# Mutational analysis of a nanobody against a four helix bundle protein

The target was a four helix bundle protein from Ignavibacteria.

Target sequence: MDKQQLLNRTKIFALEIINFVSLLPNNNVGNIISRQILKSGTSIGANYRAACRAKSKDDFRYKIKIVEEEADETLYWLQLIFESKILTDVLVEKLIKEADELTAIFTSISKTSRNS

Starting nanobody sequence (numbered sequentially, not by an antibody scheme): QVQLQESGGGLVAAGGSLRLSCAASGNISSIAMTGWYRQAPGKERELVASIFKTGYTYYADSVKGRFTISRDNAKNTVYLAMASLKPEDTAVYYCAAYIRPTGDNYRLSGDSGLYWGQGTQVTVSS

In silico complex, binder last:
Amino acid sequence: MDKQQLLNRTKIFALEIINFVSLLPNNNVGNIISRQILKSGTSIGANYRAACRAKSKDDFRYKIKIVEEEADETLYWLQLIFESKILTDVLVEKLIKEADELTAIFTSISKTSRNS
Amino acid sequence: QVQLQESGGGLVAAGGSLRLSCAASGNISSIAMTGWYRQAPGKERELVASIFKTGYTYYADSVKGRFTISRDNAKNTVYLAMASLKPEDTAVYYCAAYIRPTGDNYRLSGDSGLYWGQGTQVTVSS
Repeated sequence: MDKQQLLNRTKIFALEIINFVSLLPNNNVGNIISRQILKSGTSIGANYRAACRAKSKDDFRYKIKIVEEEADETLYWLQLIFESKILTDVLVEKLIKEADELTAIFTSISKTSRNS
Repeated sequence: QVQLQESGGGLVAAGGSLRLSCAASGNISSIAMTGWYRQAPGKERELVASIFKTGYTYYADSVKGRFTISRDNAKNTVYLAMASLKPEDTAVYYCAAYIRPTGDNYRLSGDSGLYWGQGTQVTVSS
């Protein structure tokens, strides 16, 4: 997967998260989780974009670590939503799978950047 | 409470087209998302396409470029235009409307806020 493909994939994921939060319950739990996942889910692409513009290898490694953390946090929120039965629709399962794949991708990029 | 009525299913040759309709009645102003799902014999139900109240649309990879979901707000109807149909599209197609839960009114039966139609059969012959 090249850089431009991953930039696009993370943007698409952010758009999916933006629309997904509109399905969470309109109550304290739903509103709190919506805020958290909206922030972490959209930050994946935003920080990857910043990593692609890094001025040094150290700057790149630092920013990629942030992307990895945001992806993993987003995966966690989605798993909580599903496992708590707040929302168990097939759409949530698809988002969990994508968040897990993004986490794995950025973990691999982070490891590779440390070895170079 | 929301009631959904699907129509437009039938038998069609491979490469053909159909348009499914999902007419909604009742508390329709509360619908946050309407989706089309399908279930083939021996398979799990899968999401095919959905349309959000905002107009955002989602498509499963297997139908991208062939299916189009749309909404007519004047008729309270969501459509699924299916083109370039393949035998593997053969399934019962269900319309579902999602209503956001509010307050502490969670359903104890494990209901996810989805209201389902009765389904319409689509059969694509080779």

All structures and binding outcomes described here were predicted by computation, not measured.

(1) Thr102→Pro, in CDR3, left predicted binding unchanged, and the starting sequence remained the working design. Thr102 had only grazed target Asn26, and proline made no lasting contact. Binder Pro101 and Gly103 lost their backbone hydrogen bonds to target Asn26 and Asn27, while framework Leu47 gained contact with target Val90. These changes may have offset one another.

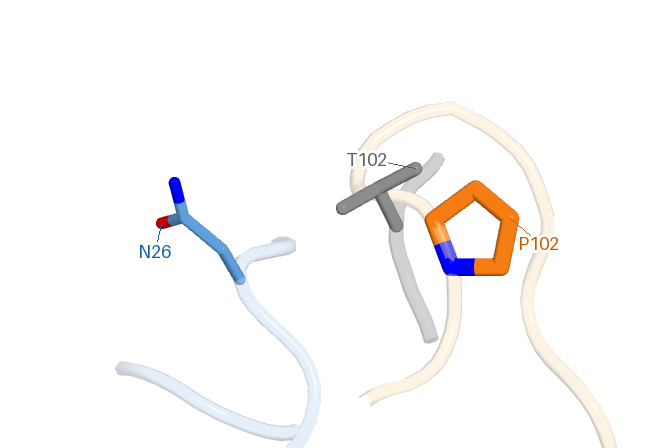
Thr102→Pro beside target Asn26, with the old side chain in gray, the new one in orange and the target residue in blue. Each close-up shows one of several predicted models, with close polar atoms joined by dashes; the text goes by what most predictions agree on, which may be fewer bonds.

(2) Tyr56→Gln, in CDR2, reduced predicted binding and was discarded. The tyrosine had rested against target Asn19, whereas the variant could not be placed reliably on the target. A flexible, polar glutamine was probably a poor substitute for the broad surface of the ring.

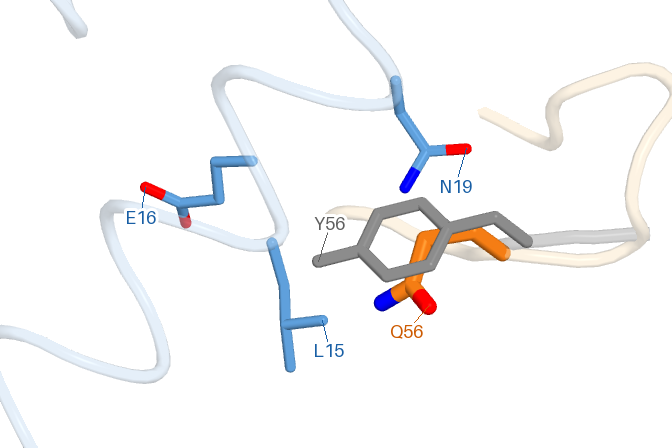
Tyr56→Gln with target Leu15, Glu16 and Asn19.

(3) Tyr58→Leu in CDR2 and Gly103→Trp in CDR3 together had a neutral predicted effect and were not kept. Leu58 exchanged the tyrosine's contact with target Lys94 for contacts with target Glu16 and Leu91, and binder Tyr56 also reached Glu16. Trp103 lay against target Asn27, replacing the glycine's backbone hydrogen bond to that residue. Both mutations may have been neutral, or one may have cancelled the other.

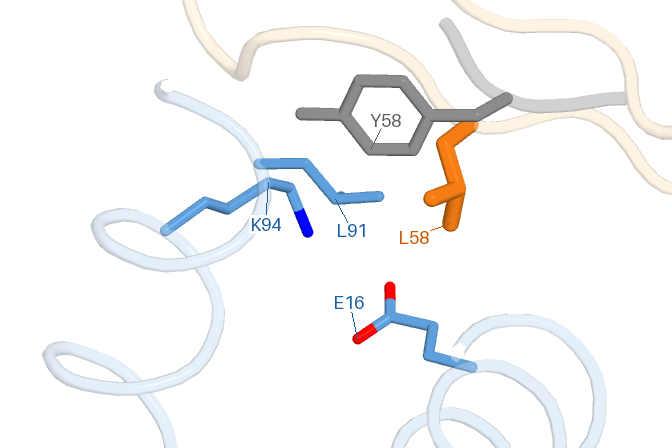
Tyr58→Leu with target Glu16, Leu91 and Lys94.

(4) The Thr102→Ile variant matched the working design in silico and was set aside. Isoleucine, like threonine, only brushed target Asn26. Together with the proline result, this suggested that the side chain at position 102 contributed little.

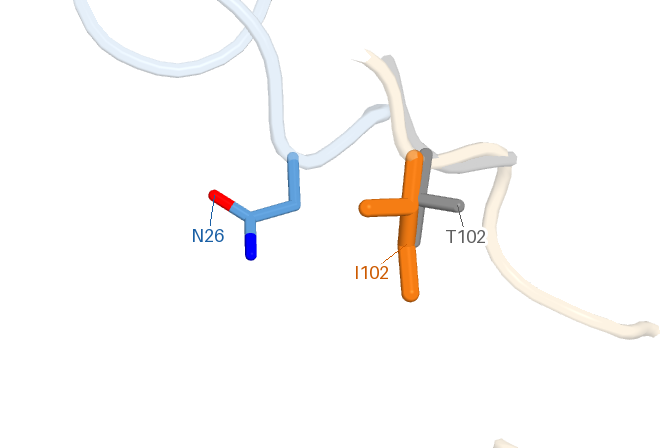
Thr102→Ile near target Asn26.

(5) Ala32→Val in CDR1 with Tyr98→Leu in CDR3 gave a poorer predicted binder, which was dropped. Ala32 had made glancing contact with target Ser22 and Leu23. Tyr98 had packed against target Leu23 and Leu87 and hydrogen-bonded to the backbone of Leu23. The variant's binding geometry was uncertain. A leucine side chain cannot form that hydrogen bond, which offered one explanation, but crowding by the larger Val32 could not be excluded.

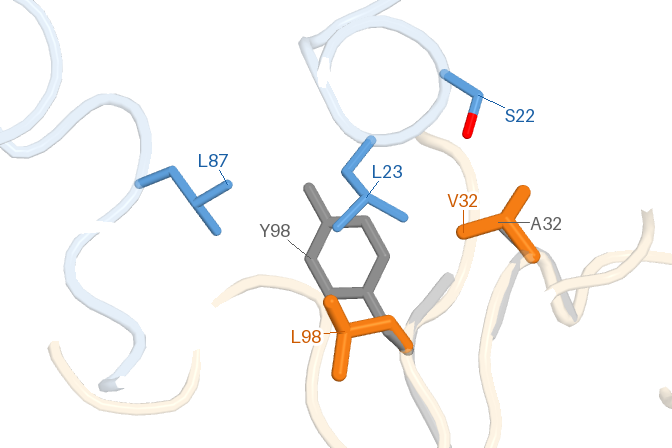
Tyr98→Leu and Ala32→Val, overlaid on the earlier design's pose, with target Ser22, Leu23 and Leu87.

(6) Pro101→Thr and Ser112→Ala, both in CDR3, made no appreciable difference to predicted binding and were not adopted. Thr101 lost the proline's packing against target Pro25 but kept the main-chain hydrogen bond with target Asn26, a bond that requires no particular side chain. Ala112 gave up only marginal contacts with target Leu87 and Thr88. Neither original side chain appeared essential.

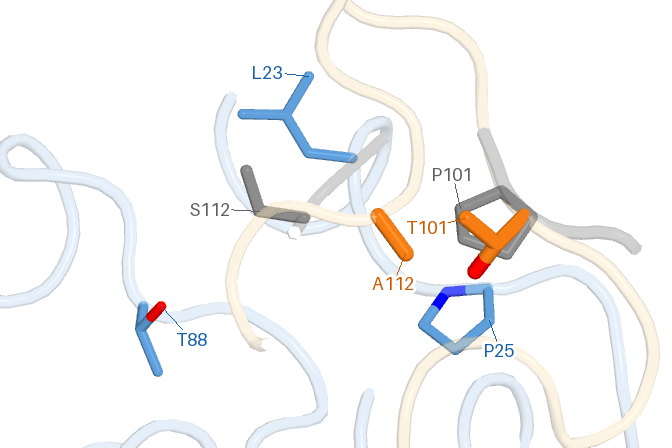
Pro101→Thr and Ser112→Ala with target Leu23, Pro25 and Thr88.

(7) Tyr56→Lys combined with Tyr58→Asp had a strongly negative predicted effect, and the pair was rejected. These CDR2 tyrosines had lain against target Asn19 and Lys94, respectively, and no dependable complex emerged without them. The new charges might have seemed complementary to nearby target Glu16 and Lys94. However, charged groups are costly to remove from water, and this helical surface probably favored packing over charge pairing.

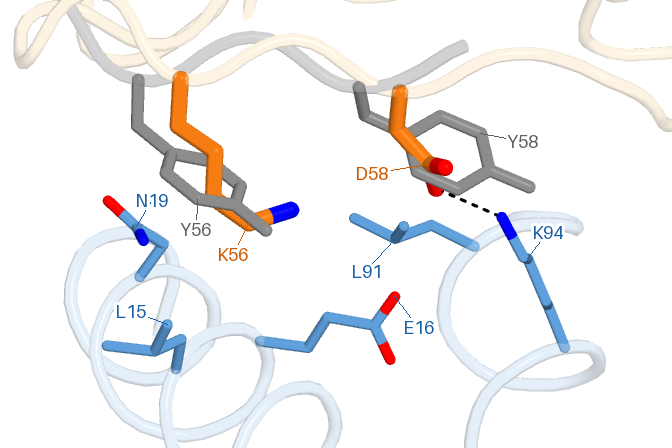
Tyr56→Lys and Tyr58→Asp with target Leu15, Glu16, Asn19, Leu91 and Lys94.

(8) The variant carrying Tyr56→Trp in CDR2 and Arg100→Trp in CDR3 underperformed by a wide margin in silico and was discarded. Tyr56 had contacted target Asn19, while Arg100 had hydrogen-bonded to the backbone of target Leu24 and lain along target Asn26. The variant had no well-defined position on the target. Either bulky indole might have fitted poorly, or the arginine's hydrogen bond might have been needed.

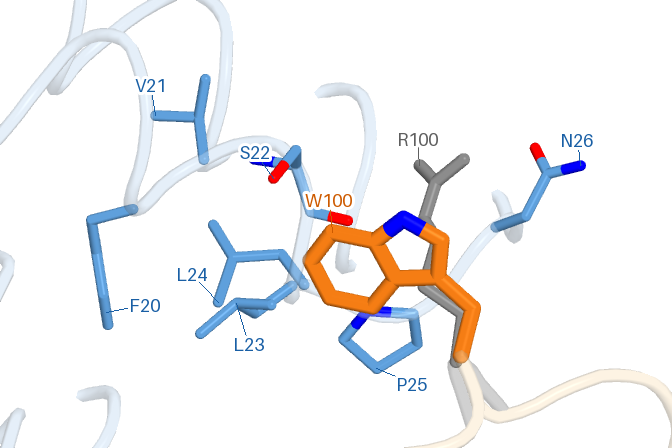
Arg100→Trp, overlaid on the earlier design's pose, with target Phe20 through Asn26.

(9) Arg100→Leu alone sharply reduced predicted binding, so arginine was retained. Removing the side chain that had reached target Leu24 and Asn26 was enough to leave the modelled complex uncertain. Leucine is shorter and its side chain cannot donate a hydrogen bond, which suggested that the target backbone at this helix end favored a long, polar partner. The same loss could have contributed to the result with tryptophan.

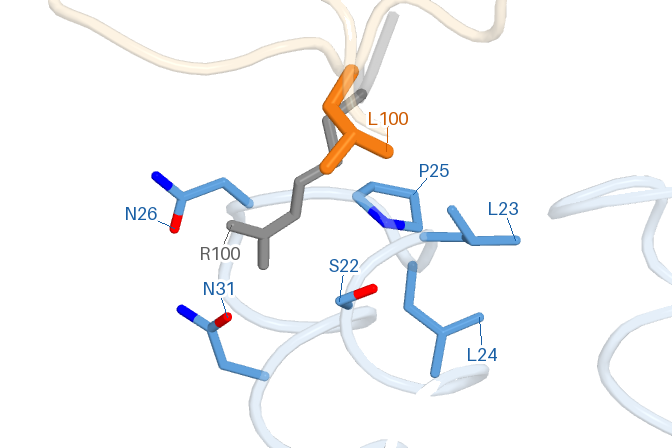
Arg100→Leu, overlaid on the earlier design's pose, with target Ser22 through Asn26 and Asn31.

(10) Tyr58→Ile greatly improved predicted binding, and this variant became the working design. Where tyrosine had packed against target Lys94, isoleucine engaged target Glu16, Leu91 and Lys94 together. Binder Phe52 also gained contact with target Phe20, as did binder Tyr56 with target Glu16. A compact, branched hydrophobic residue plausibly suited Leu91 and the aliphatic stems of the charged residues, letting CDR2 settle closer. Leucine in variant 3 had not retained Lys94, so shape may have mattered, although the accompanying Trp103 clouded that comparison.

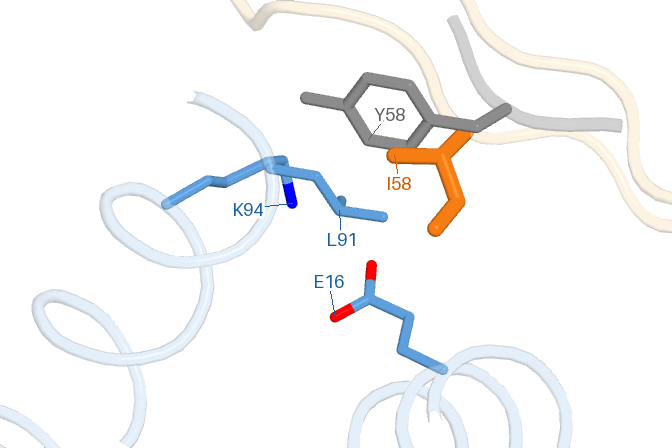
Tyr58→Ile with target Glu16, Leu91 and Lys94.

(11) Tyr98→His and Gly110→Ala, both in CDR3, produced a better predicted binder and were carried forward with Ile58. His98 stayed against target Leu23 but traded the tyrosine's bond to that residue's backbone, and its contact with target Leu87, for packing and hydrogen bonding with target Asp89. Ala110 lost the glycine's backbone hydrogen bonds to target Thr88 and only skimmed target Lys85. Elsewhere, binder Met33 gained contact with target Leu91, and binder Gly103 lost its bond to target Asn27. A small polar ring seemed well suited to a site between a leucine and a carboxylate, but neither mutation was tested alone.

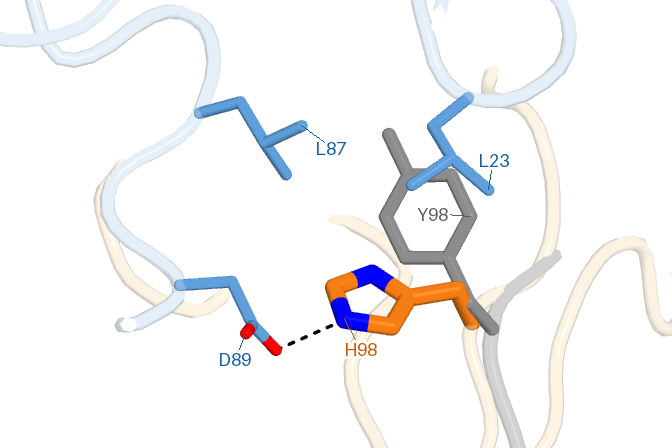
Tyr98→His with target Leu23, Leu87 and Asp89.

(12) With Tyr59→Arg in CDR2 and Pro101→Ala in CDR3, predicted binding was essentially unchanged, and the working design stood. Residue 59 made only fleeting contact with target Lys94 in either form. Ala101 preserved both the packing against target Pro25 and the main-chain bond with target Asn26. Binder Ala110 gained a backbone hydrogen bond with target Lys85, without evident benefit.

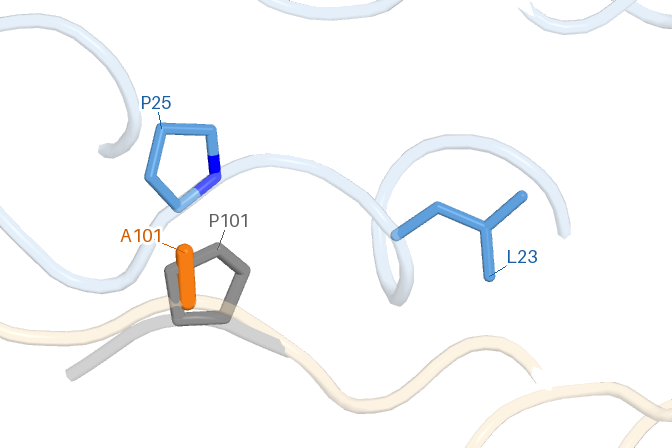
Pro101→Ala with target Leu23 and Pro25.

(13) Asp104→Tyr, in CDR3, was neither superior nor inferior by the score and was not retained. Neither side chain made persistent contact with the target, which probably explained why so large a change in size and charge had so little effect.

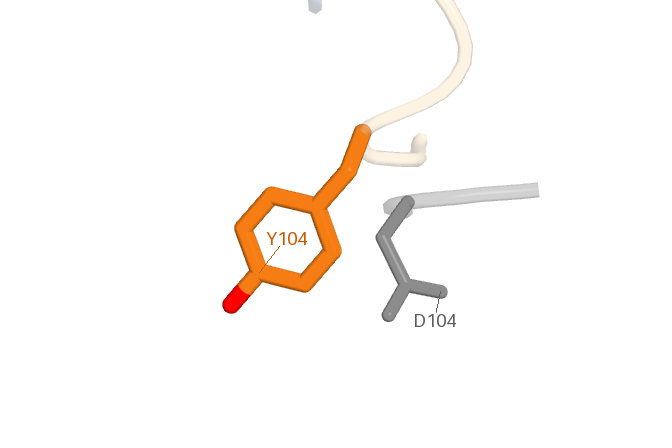
Asp104→Tyr, with no target residue close enough to be drawn.

(14) Lys53→Ala in CDR2 together with Asp104→Tyr outperformed the working design in silico, and both were adopted. Residue 53 had no stable target contact before or after. Tyr104, unlike the aspartate, packed against target Asn27 and hydrogen-bonded to the backbone of target Asn28. The neighboring contacts also shifted: the backbones of binder Gly103 and Asn105 bonded to target Asn26, and that of binder Arg107 to target Asn27, while binder Arg100 and Pro101 lost their contacts with Asn26. Because Tyr104 alone had been neutral, Ala53 appeared necessary for the gain, perhaps by indirectly permitting a different CDR3 arrangement. The contacts did not reveal how, and Ala53 was not tested without Tyr104.

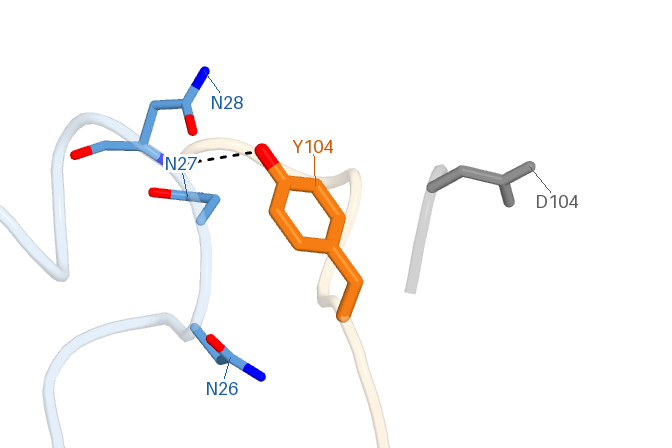
Asp104→Tyr, with the old binder overlaid on the new pose, beside target Asn26, Asn27 and Asn28.

(15) Phe52→Ser in CDR2 and Leu108→Tyr in CDR3 yielded a far poorer predicted binder and were rejected. Phe52 had covered target Asn19, Phe20 and Leu23, and Leu108 had rested on target Val29. No reliable binding mode was found for the variant. Serine probably left a largely hydrophobic patch uncovered, and tyrosine may have been too large beside Val29, but the two effects could not be separated.

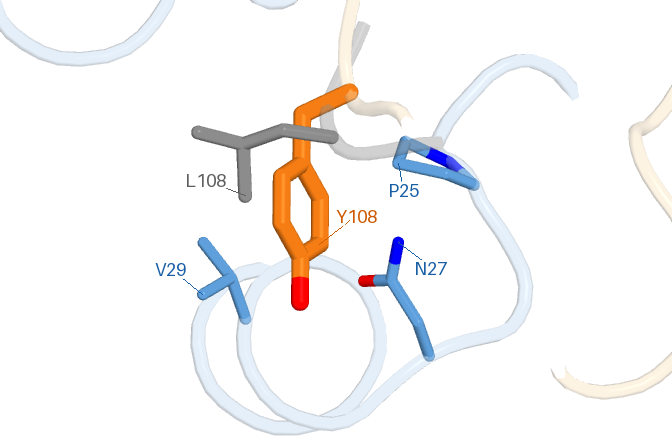
Leu108→Tyr with target Pro25, Asn27 and Val29.

The best design overall was variant 14, which carried Lys53→Ala, Tyr58→Ile, Tyr98→His, Asp104→Tyr and Gly110→Ala. It was a far better predicted binder than the starting nanobody, and its interface was modelled with confidence.

Final sequence: QVQLQESGGGLVAAGGSLRLSCAASGNISSIAMTGWYRQAPGKERELVASIFATGYTIYADSVKGRFTISRDNAKNTVYLAMASLKPEDTAVYYCAAHIRPTGYNYRLSADSGLYWGQGTQVTVSS

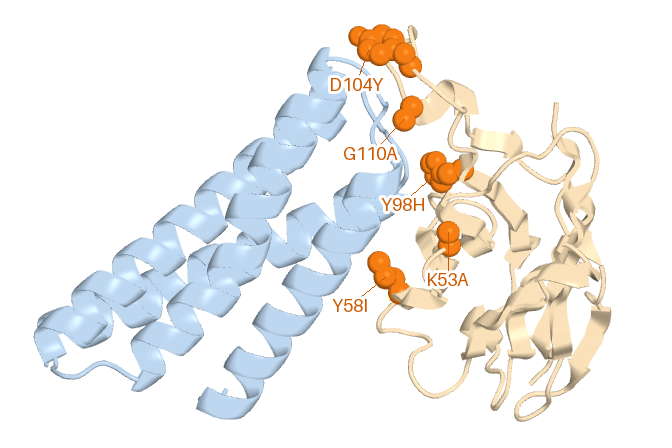
The final complex, with the target in pale blue, the binder in pale orange and the side chains that differ from the start as orange spheres.

Against this target, the predictions favored hydrophobic and aromatic packing on the helices, combined with hydrogen bonding to the adjoining loops. On the helices, this meant an aromatic ring at binder position 52 over target Asn19, Phe20 and Leu23, tyrosine at 56 along target Leu15, Glu16 and Asn19, and a compact isoleucine at 58 among target Glu16, Leu91 and Lys94. Binder Met33 and Leu47 added packing around target Leu91, and binder Thr54 hydrogen-bonded to target Asn19.

At the loops, the favored design presented hydrogen-bonding rings, Tyr37 and His98, to target Asp89, while binder Ser109, Ala110 and Asp111 bonded to target Lys85, Ile86 and Thr88. Target Asn26 through Val29 were met by the CDR3 backbone, Leu108 and Tyr104, the last engaging only when paired with Ala53. Arginine was preferred at binder position 100 when tested, although it was not among the main contacts of the final complex. Binder positions 59, 101, 102 and 112 tolerated the substitutions tried, without gain. The predictions argued against glutamine at 56 and leucine at 100. On the weaker evidence of paired mutations, they also disfavored charges at 56 and 58, tryptophans at 56 and 100, Val32 with Leu98, and Ser52 with Tyr108.